Target: the RWD domain of Maintenance of telomere capping protein 5 from Saccharomyces cerevisiae.

Target sequence: EEVSAIGHKFPKVVFEKISVSTRELCLTLNGPWSEENPDDYIFLRISINFPLNYPNKGDPPKFTIEENSNLTMSKRQEILSNLATIGQKYTDSNLYCLEPCIRFVLGEKVSL

Starting minibinder: SEEEYREMLDNAEKRVNKYQKFQNEYGDEFQPIVRSIYDLLYLVGDYAEEFLEEVLEESKSPENRERAERLLRRLRELKRRYEEIKRRHS

Structure prediction before any mutation:
């Protein structure tokens, strides 16, 4: 049904905390993680801390998962590892990394 | 279902409101973290725009379609404003 397809195209993103002065951002991501498995709805709360030199000198944000559902500890660590890799890659080139990092979370399957 | 559309429209409106509030507060301020937050708001806006366009095409509820149209207009203006801000600071 077309309503189900809409759920796949509109992941729910909630900005739990935005603090420019302390360089902190906290997001909750709900949504379909896979077009092939529309029932695979999970939530993931990610805390993001930006260093002073970001995005320069290979200094990426620090990501932590504060709360999640339907994720194994192995998958949780895999997500964090991939985020660290993307962050390092982009900041090594002095590039902003937050969008690609979040695209990875929203667009890549999270196996359950 | 039209109820599911209504719930998703509620969420879309919260996102558009958050985007508007952030833009009102920070405007042309362009620190790296502000830039990063704008990039995320724009990304989330792309997803919301796709949803709102789908509601306009598929919903049989005039109320849901009208709401989607209003939200889409607001969102496009916010995104256009950010593109202009980014151009000025590039």

Nothing here was measured: all structures and effects on binding are a model's predictions.

## Candidate 1: Ile37 and Ala48

The starting design is our reference, and in its second helix Ile37 grazes the target's Ile18 and Leu25, while Ala48 just reaches the target's Phe10. What happens with tyrosine in place of Ile37 and leucine in place of Ala48?

Prediction: The pair is strongly disfavored by the calculation and is dropped. The binder can no longer be placed reliably on the target. Light contact may not mean spare room, though either larger side chain could be responsible.

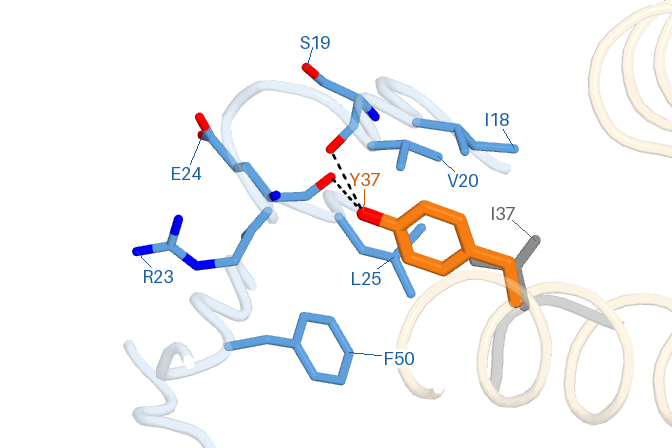
Tyrosine (orange) in place of Ile37 (gray), with target residues in blue, including Ile18, Leu25 and Phe50. Each close-up shows one of several predicted models, with close polar atoms joined by dashes; the description keeps to bonds found in a majority of the models.

## Candidate 2: Leu40

Leu40, in helix 2, rests against the target's Phe15, Leu98 and Ile102. How does tryptophan in place of Leu40 fare?

Prediction: The effect is large and negative, so leucine stays. No dependable binding arrangement emerges. The likely reason is that this hydrophobic site fits leucine but cannot hold a bulky indole ring.

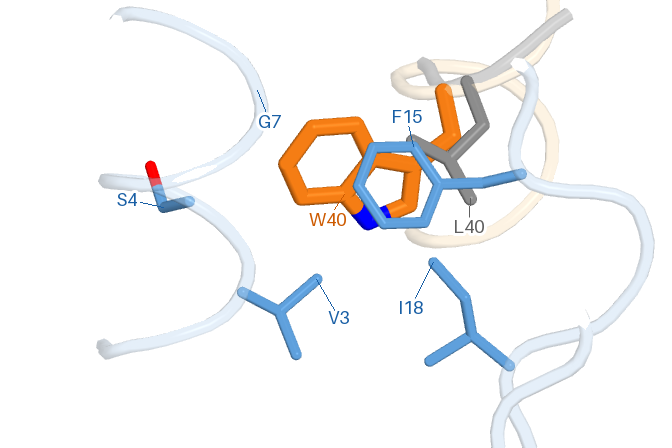
Tryptophan in place of Leu40, with the old binder overlaid on the new pose, near target Val3, Phe15 and Ile18.

## Candidate 3: Leu41

Next along the helix, Leu41 touches the target's Phe15. What would you expect from phenylalanine in place of Leu41?

Prediction: The calculation favors it, and this candidate becomes the reference. Phe41 keeps the contact with Phe15 and also reaches the target's Ile18. Its ring probably covers more of this hydrophobic strand surface than leucine can.

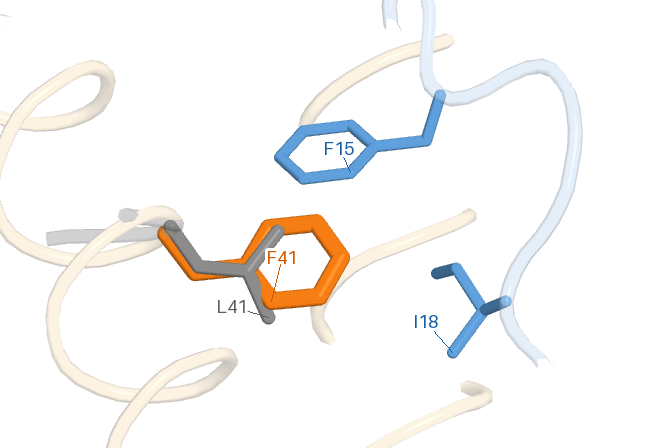
Phenylalanine in place of Leu41, beside target Phe15 and Ile18.

## Candidate 4: Ile33 and Glu54

In helix 2, Ile33 lies against the target's Val20, Arg23 and Phe50, and Glu54 forms a salt bridge with the target's Lys9. What if we put glutamate in place of Ile33 and arginine in place of Glu54?

Prediction: This candidate is heavily disfavored, and the reference stands. The modelled complex is too uncertain to read. Placing a charge in a largely nonpolar site could be costly, as could turning a salt bridge into repulsion, and we cannot separate the two.

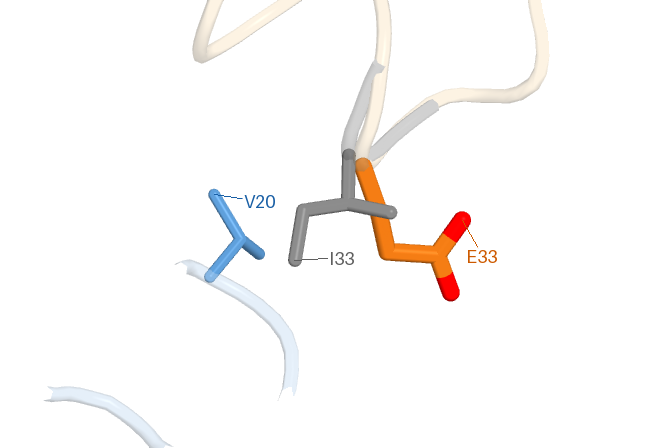
Glutamate in place of Ile33, with the old binder overlaid on the new pose, near target Val20.

## Candidate 5: Leu43

Leu43, midway along helix 2, meets the target's Ile102 and Arg103. What does alanine in place of Leu43 do?

Prediction: The effect is about neutral, and the reference keeps leucine. Ala43 touches the target's Glu99 and Arg103, and the binder's Asp46 gains a salt bridge to Arg103, while its Leu40 and Phe41 lose touch with target Leu98 and Ile18, respectively. Gains and losses may roughly cancel.

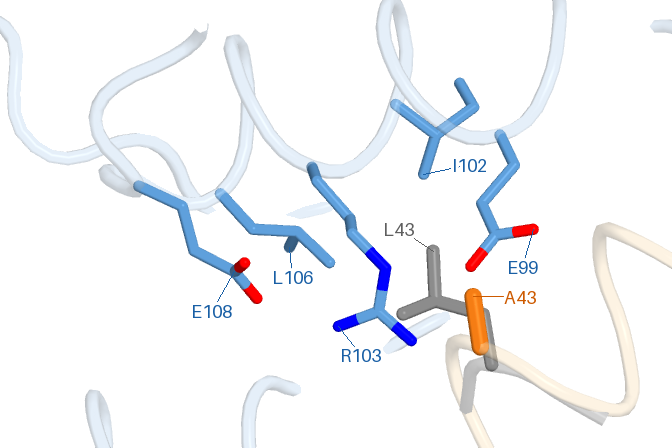
Alanine in place of Leu43, with target residues including Glu99, Ile102 and Arg103.

## Candidate 6: Arg15 and Ile33

Arg15, in helix 1, leans on the target's Phe10, and Ile33 on its Val20, Arg23 and Phe50. What follows from glutamine in place of Arg15 and glycine in place of Ile33?

Prediction: A strongly negative effect rules the pair out, and the binder's position becomes uncertain. Glycine removes a packing side chain and tends to destabilize helices, which makes it a plausible cause, but glutamine may contribute.

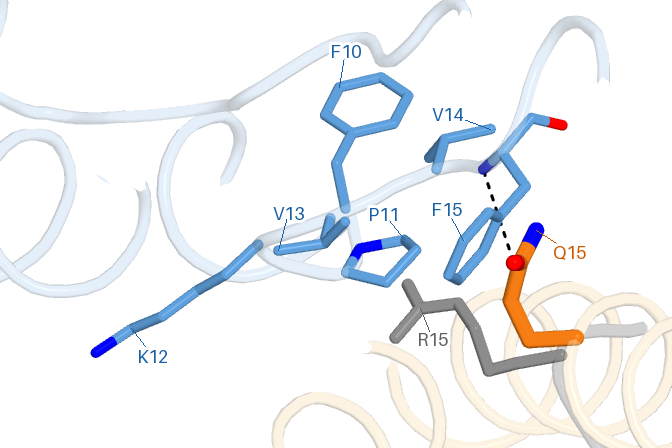
Glutamine in place of Arg15, with the target stretch from Phe10 to Phe15.

## Candidate 7: Tyr47

Tyr47, in helix 2, contacts the target's Pro11 and Leu106 and hydrogen-bonds to its Glu108. How would arginine in place of Tyr47 compare?

Prediction: Arginine is disfavored, so tyrosine remains. Arg47 forms a salt bridge with Glu108 and lies along the target's Lys9, Phe10 and Pro11, but also approaches the target's positive Arg103. The new ion pair apparently does not make up for losing the aromatic ring.

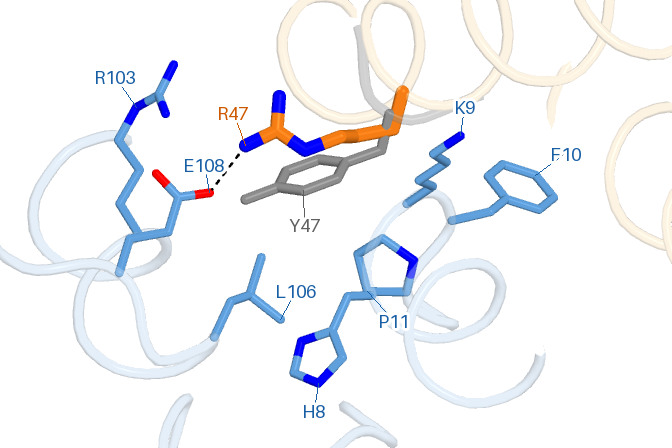
Arginine in place of Tyr47, with target residues including Pro11, Arg103 and Glu108.

## Candidate 8: Val34 and Phe41

On helix 2, Val34 touches the target's Val20, and Phe41 spans its Phe15 and Ile18. What about methionine in place of both Val34 and Phe41?

Prediction: The effect is negative, and neither change is kept. Met34 still meets Val20, but Met41 holds only Phe15. Losing Ile18 would fit the earlier preference for phenylalanine over leucine, although neither methionine is tested alone.

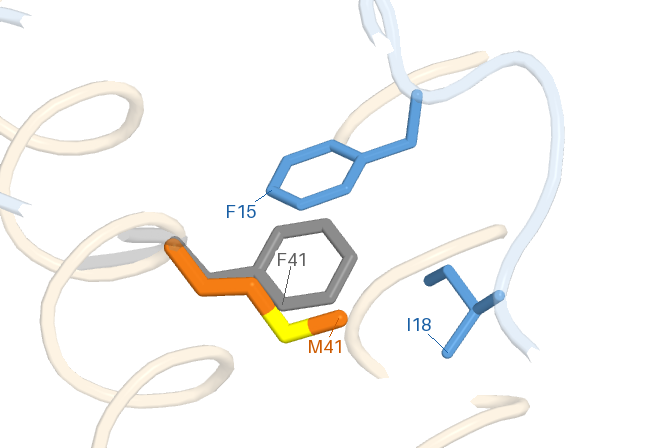
Methionine in place of Phe41, beside target Phe15 and Ile18.

## Candidate 9: Ser36

Ser36, in helix 2, sits against the target's Phe50 and Leu98 and hydrogen-bonds to its Tyr54. Where does alanine in place of Ser36 leave us?

Prediction: It is probably disfavored, and the reference is unchanged. Of those three partners, Ala36 retains only Phe50, and the binder's Pro32 slips off target Pro55. The missing hydrogen bond may account for the apparent cost.

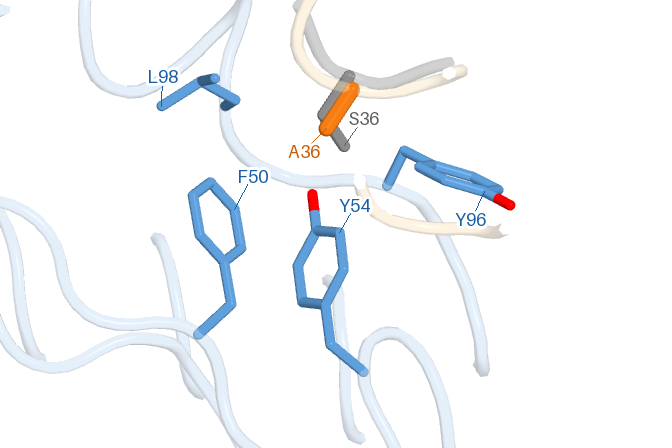
Alanine in place of Ser36, among target Phe50, Tyr54, Tyr96 and Leu98.

## Candidate 10: Lys18 and Tyr47

Lys18, in helix 1, touches the target's Phe15 and hydrogen-bonds to its backbone, while Tyr47 engages target Pro11, Leu106 and Glu108. What comes of methionine in place of Lys18 together with arginine in place of Tyr47?

Prediction: The calculation disfavors the combination, which is set aside. Met18 contacts the target's Phe15 and Ile18 without the hydrogen bond. Arg47 touches Leu106 and pairs with Glu108, now near the target's Lys12. Since arginine alone is also disfavored, it plausibly carries part of the cost.

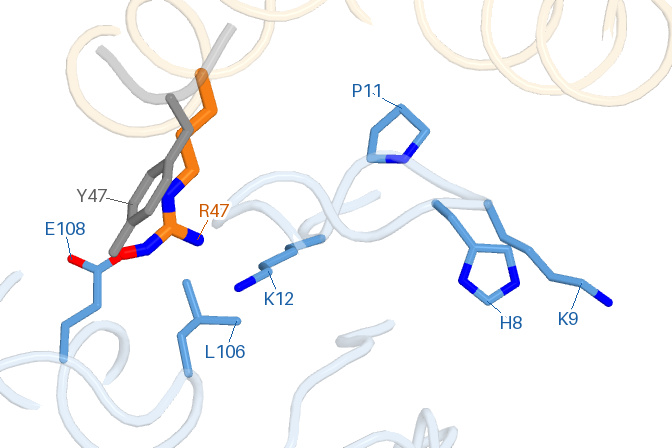
Arginine in place of Tyr47, with target residues including Lys12, Leu106 and Glu108.

## Candidate 11: Ile33

Ile33 occupies the patch formed by the target's Val20, Arg23 and Phe50. How does the patch respond to tryptophan in place of Ile33?

Prediction: The effect is negative, and the reference holds. Trp33 adds contacts with the target's Ser19 and Tyr54, but the binder shifts, and its Met8, Ala12 and Arg15 all leave target Phe10. The large ring seems to gain local contact at the expense of helix 1.

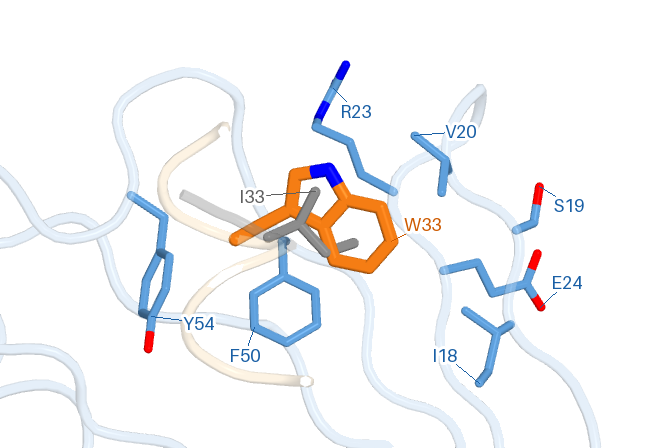
Tryptophan in place of Ile33, with target residues including Val20, Arg23, Phe50 and Tyr54.

## Candidate 12: Ala12 and Phe22

In helix 1, Ala12 meets the target's Phe10, and Phe22 covers its Ile18. What is your guess for valine in place of Ala12 and aspartate in place of Phe22?

Prediction: Together they are strongly disfavored and are discarded. With no trustworthy complex to inspect, we can only infer that aspartate is a poor partner for Ile18, that branched valine crowds Phe10, or both.

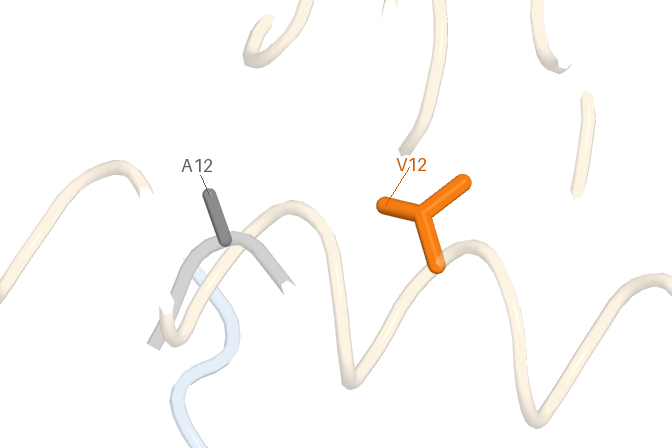
Valine in place of Ala12, with the old binder overlaid on the new pose and no target residue in view.

## Candidate 13: Leu43

Return to Leu43, which lies against the target's Ile102 and Arg103. What happens with arginine in place of Leu43?

Prediction: The effect is sharply negative, so leucine is retained. The model finds no convincing placement for the binder. Because alanine is tolerated here, the trouble is probably the arrival of a long, positive side chain beside Arg103, more than the loss of leucine.

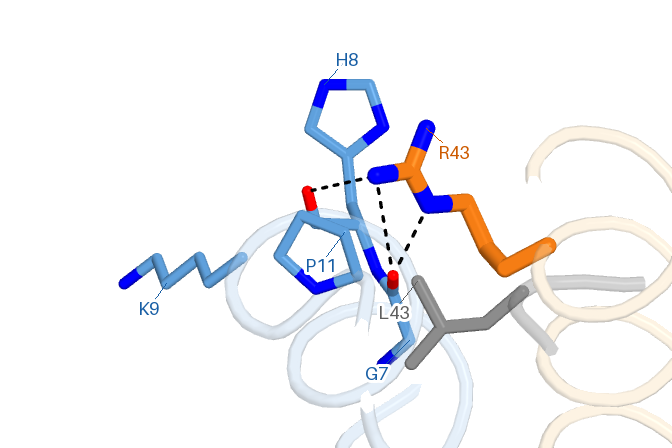
Arginine in place of Leu43, with the old binder overlaid on the new pose, near target Gly7, His8, Lys9 and Pro11.

## Candidate 14: Ile33

Ile33 presents a short, branched side chain to the target's Val20, Arg23 and Phe50. How does methionine in place of Ile33 do?

Prediction: Slightly favored by the calculation, this candidate becomes the reference. Met33 keeps those partners and adds the target's Glu24, while the binder's Ser36 trades packing against target Phe50 for Tyr54. A flexible nonpolar chain can presumably reach farther without the displacement seen with tryptophan.

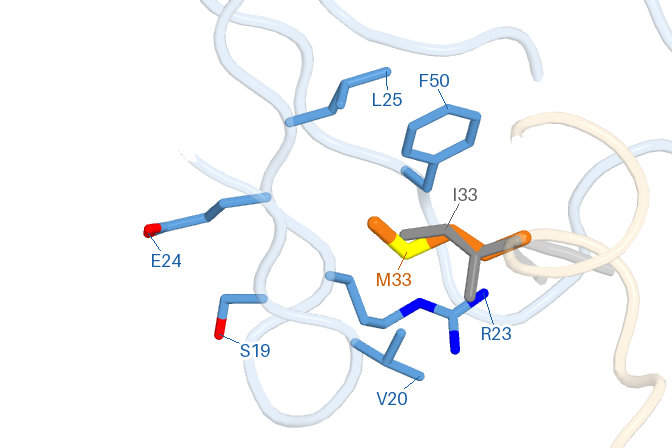
Methionine in place of Ile33, with target residues including Val20, Arg23, Glu24 and Phe50.

## Candidate 15: Arg15 and Ser36

Arg15 touches the target's Phe10 and hydrogen-bonds to the backbone of its Pro11. Ser36 contacts target Tyr54 and Leu98, with a hydrogen bond to the tyrosine. What do isoleucine in place of Arg15 and alanine in place of Ser36 do together?

Prediction: The effect is positive, and both changes enter the reference. Ile15 rests on Phe10, as the binder's Asn11 now does, and Ala36 meets target Phe50. Isoleucine may suit the aromatic ring while removing a positive charge near the target's lysines. Alanine alone is probably disfavored in an earlier reference, but isoleucine is never tested alone, so the credit belongs to the pair.

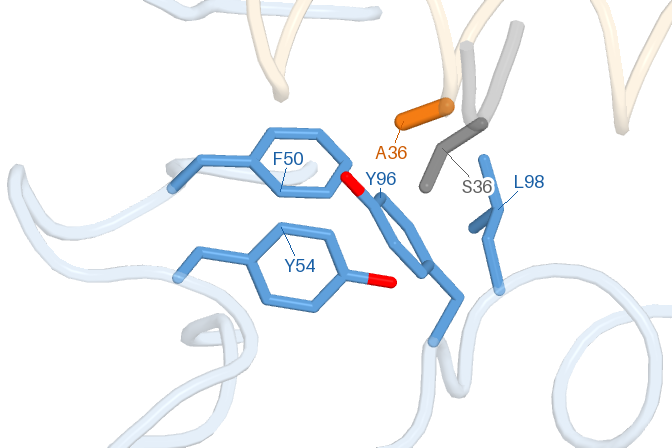
Alanine in place of Ser36, surrounded by target Phe50, Tyr54, Tyr96 and Leu98.

## Candidate 16: Glu13 and Gln31

Glu13, in helix 1, has no lasting contact with the target, and Gln31, in the loop before helix 2, only brushes the target's Val20. What should we expect from arginine in place of Glu13 and proline in place of Gln31?

Prediction: A slight positive effect carries both into the reference. Neither new residue touches the target consistently, so the contacts do not explain the result. Proline might stiffen the entry to helix 2, but that is conjecture.

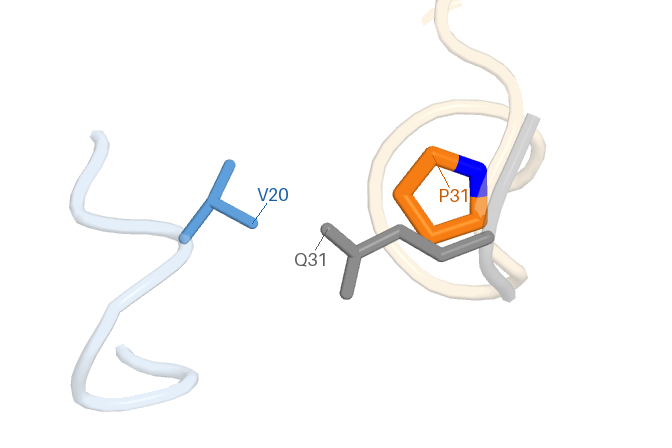
Proline in place of Gln31, shown with target Val20.

## Candidate 17: Met33 and Ala36

Met33 contacts the target's Val20, Arg23, Glu24 and Phe50, and Ala36 now sits among its Phe50, Tyr54 and Leu98. What results from glutamate in place of both Met33 and Ala36?

Prediction: The calculation strongly disfavors this candidate, and the reference stays. Glu33 forms a salt bridge with Arg23, and Glu36 hydrogen-bonds to Tyr54 and to the backbone of target Cys97 and Leu98. These bonds probably cannot repay the cost of stripping water from two carboxylates, though each change's share is unknown.

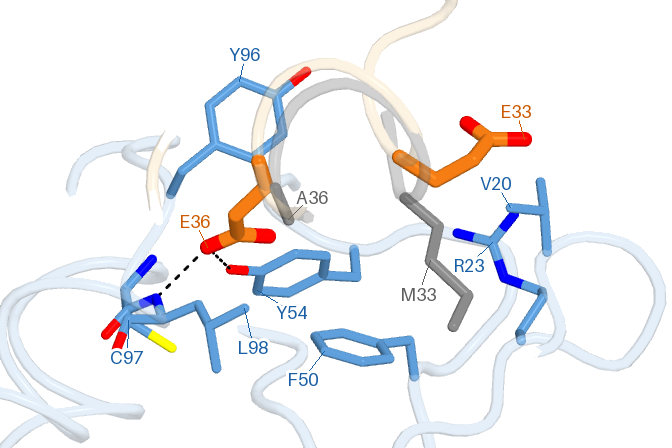
Glutamate in place of Met33 and Ala36, with target residues including Arg23, Tyr54, Cys97 and Leu98.

## What the target wants

The best design is strongly favored over the start and has a confidently predicted interface. It carries Arg13, Ile15, Pro31, Met33, Ala36 and Phe41.

Final sequence: SEEEYREMLDNARKIVNKYQKFQNEYGDEFPPMVRAIYDLFYLVGDYAEEFLEEVLEESKSPENRERAERLLRRLRELKRRYEEIKRRHS

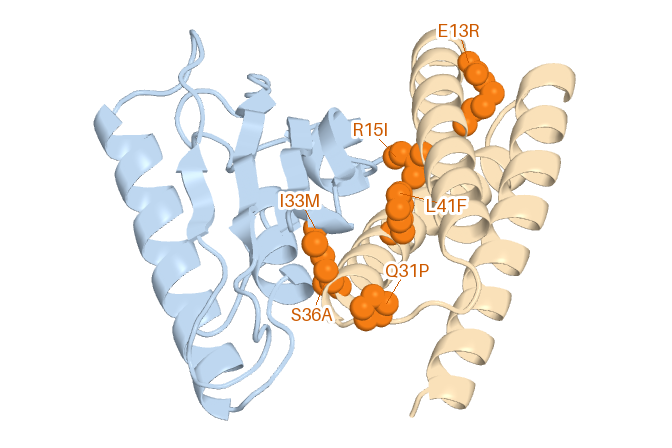
The final complex, with the target pale blue, the binder pale orange and side chains that differ from the start as orange spheres.

The predictions favor a closely fitted, mostly nonpolar face on binder helix 2. At its center, leucine at 40 fits the target's Phe15, Leu27, Leu98 and Ile102, and phenylalanine at 41 spans target Phe15 and Ile18. Position 33 suits a medium-sized hydrophobic residue, with methionine slightly ahead of isoleucine. At 47, tyrosine is preferred to arginine, offering a ring to target Pro11 and Leu106 and a hydrogen bond to Glu108. Position 43 accepts leucine or alanine.

Helix 1 completes the modelled interface, with Met8, Asn11, Ala12 and Ile15 around the target's Phe10, and Phe22 against its Ile18. Isoleucine at 15 and a small alanine at 36 are favored as a pair, as, more slightly, are Arg13 and Pro31.

The predictions argue against tryptophan at 33 or 40 and arginine at 43 or 47. On the weaker evidence of paired changes, they also discourage acidic residues at 22, 33 or 36, glycine at 33, and extra bulk at 37 and 48. An added salt bridge or a longer set of contacts does not by itself improve predicted binding to this target.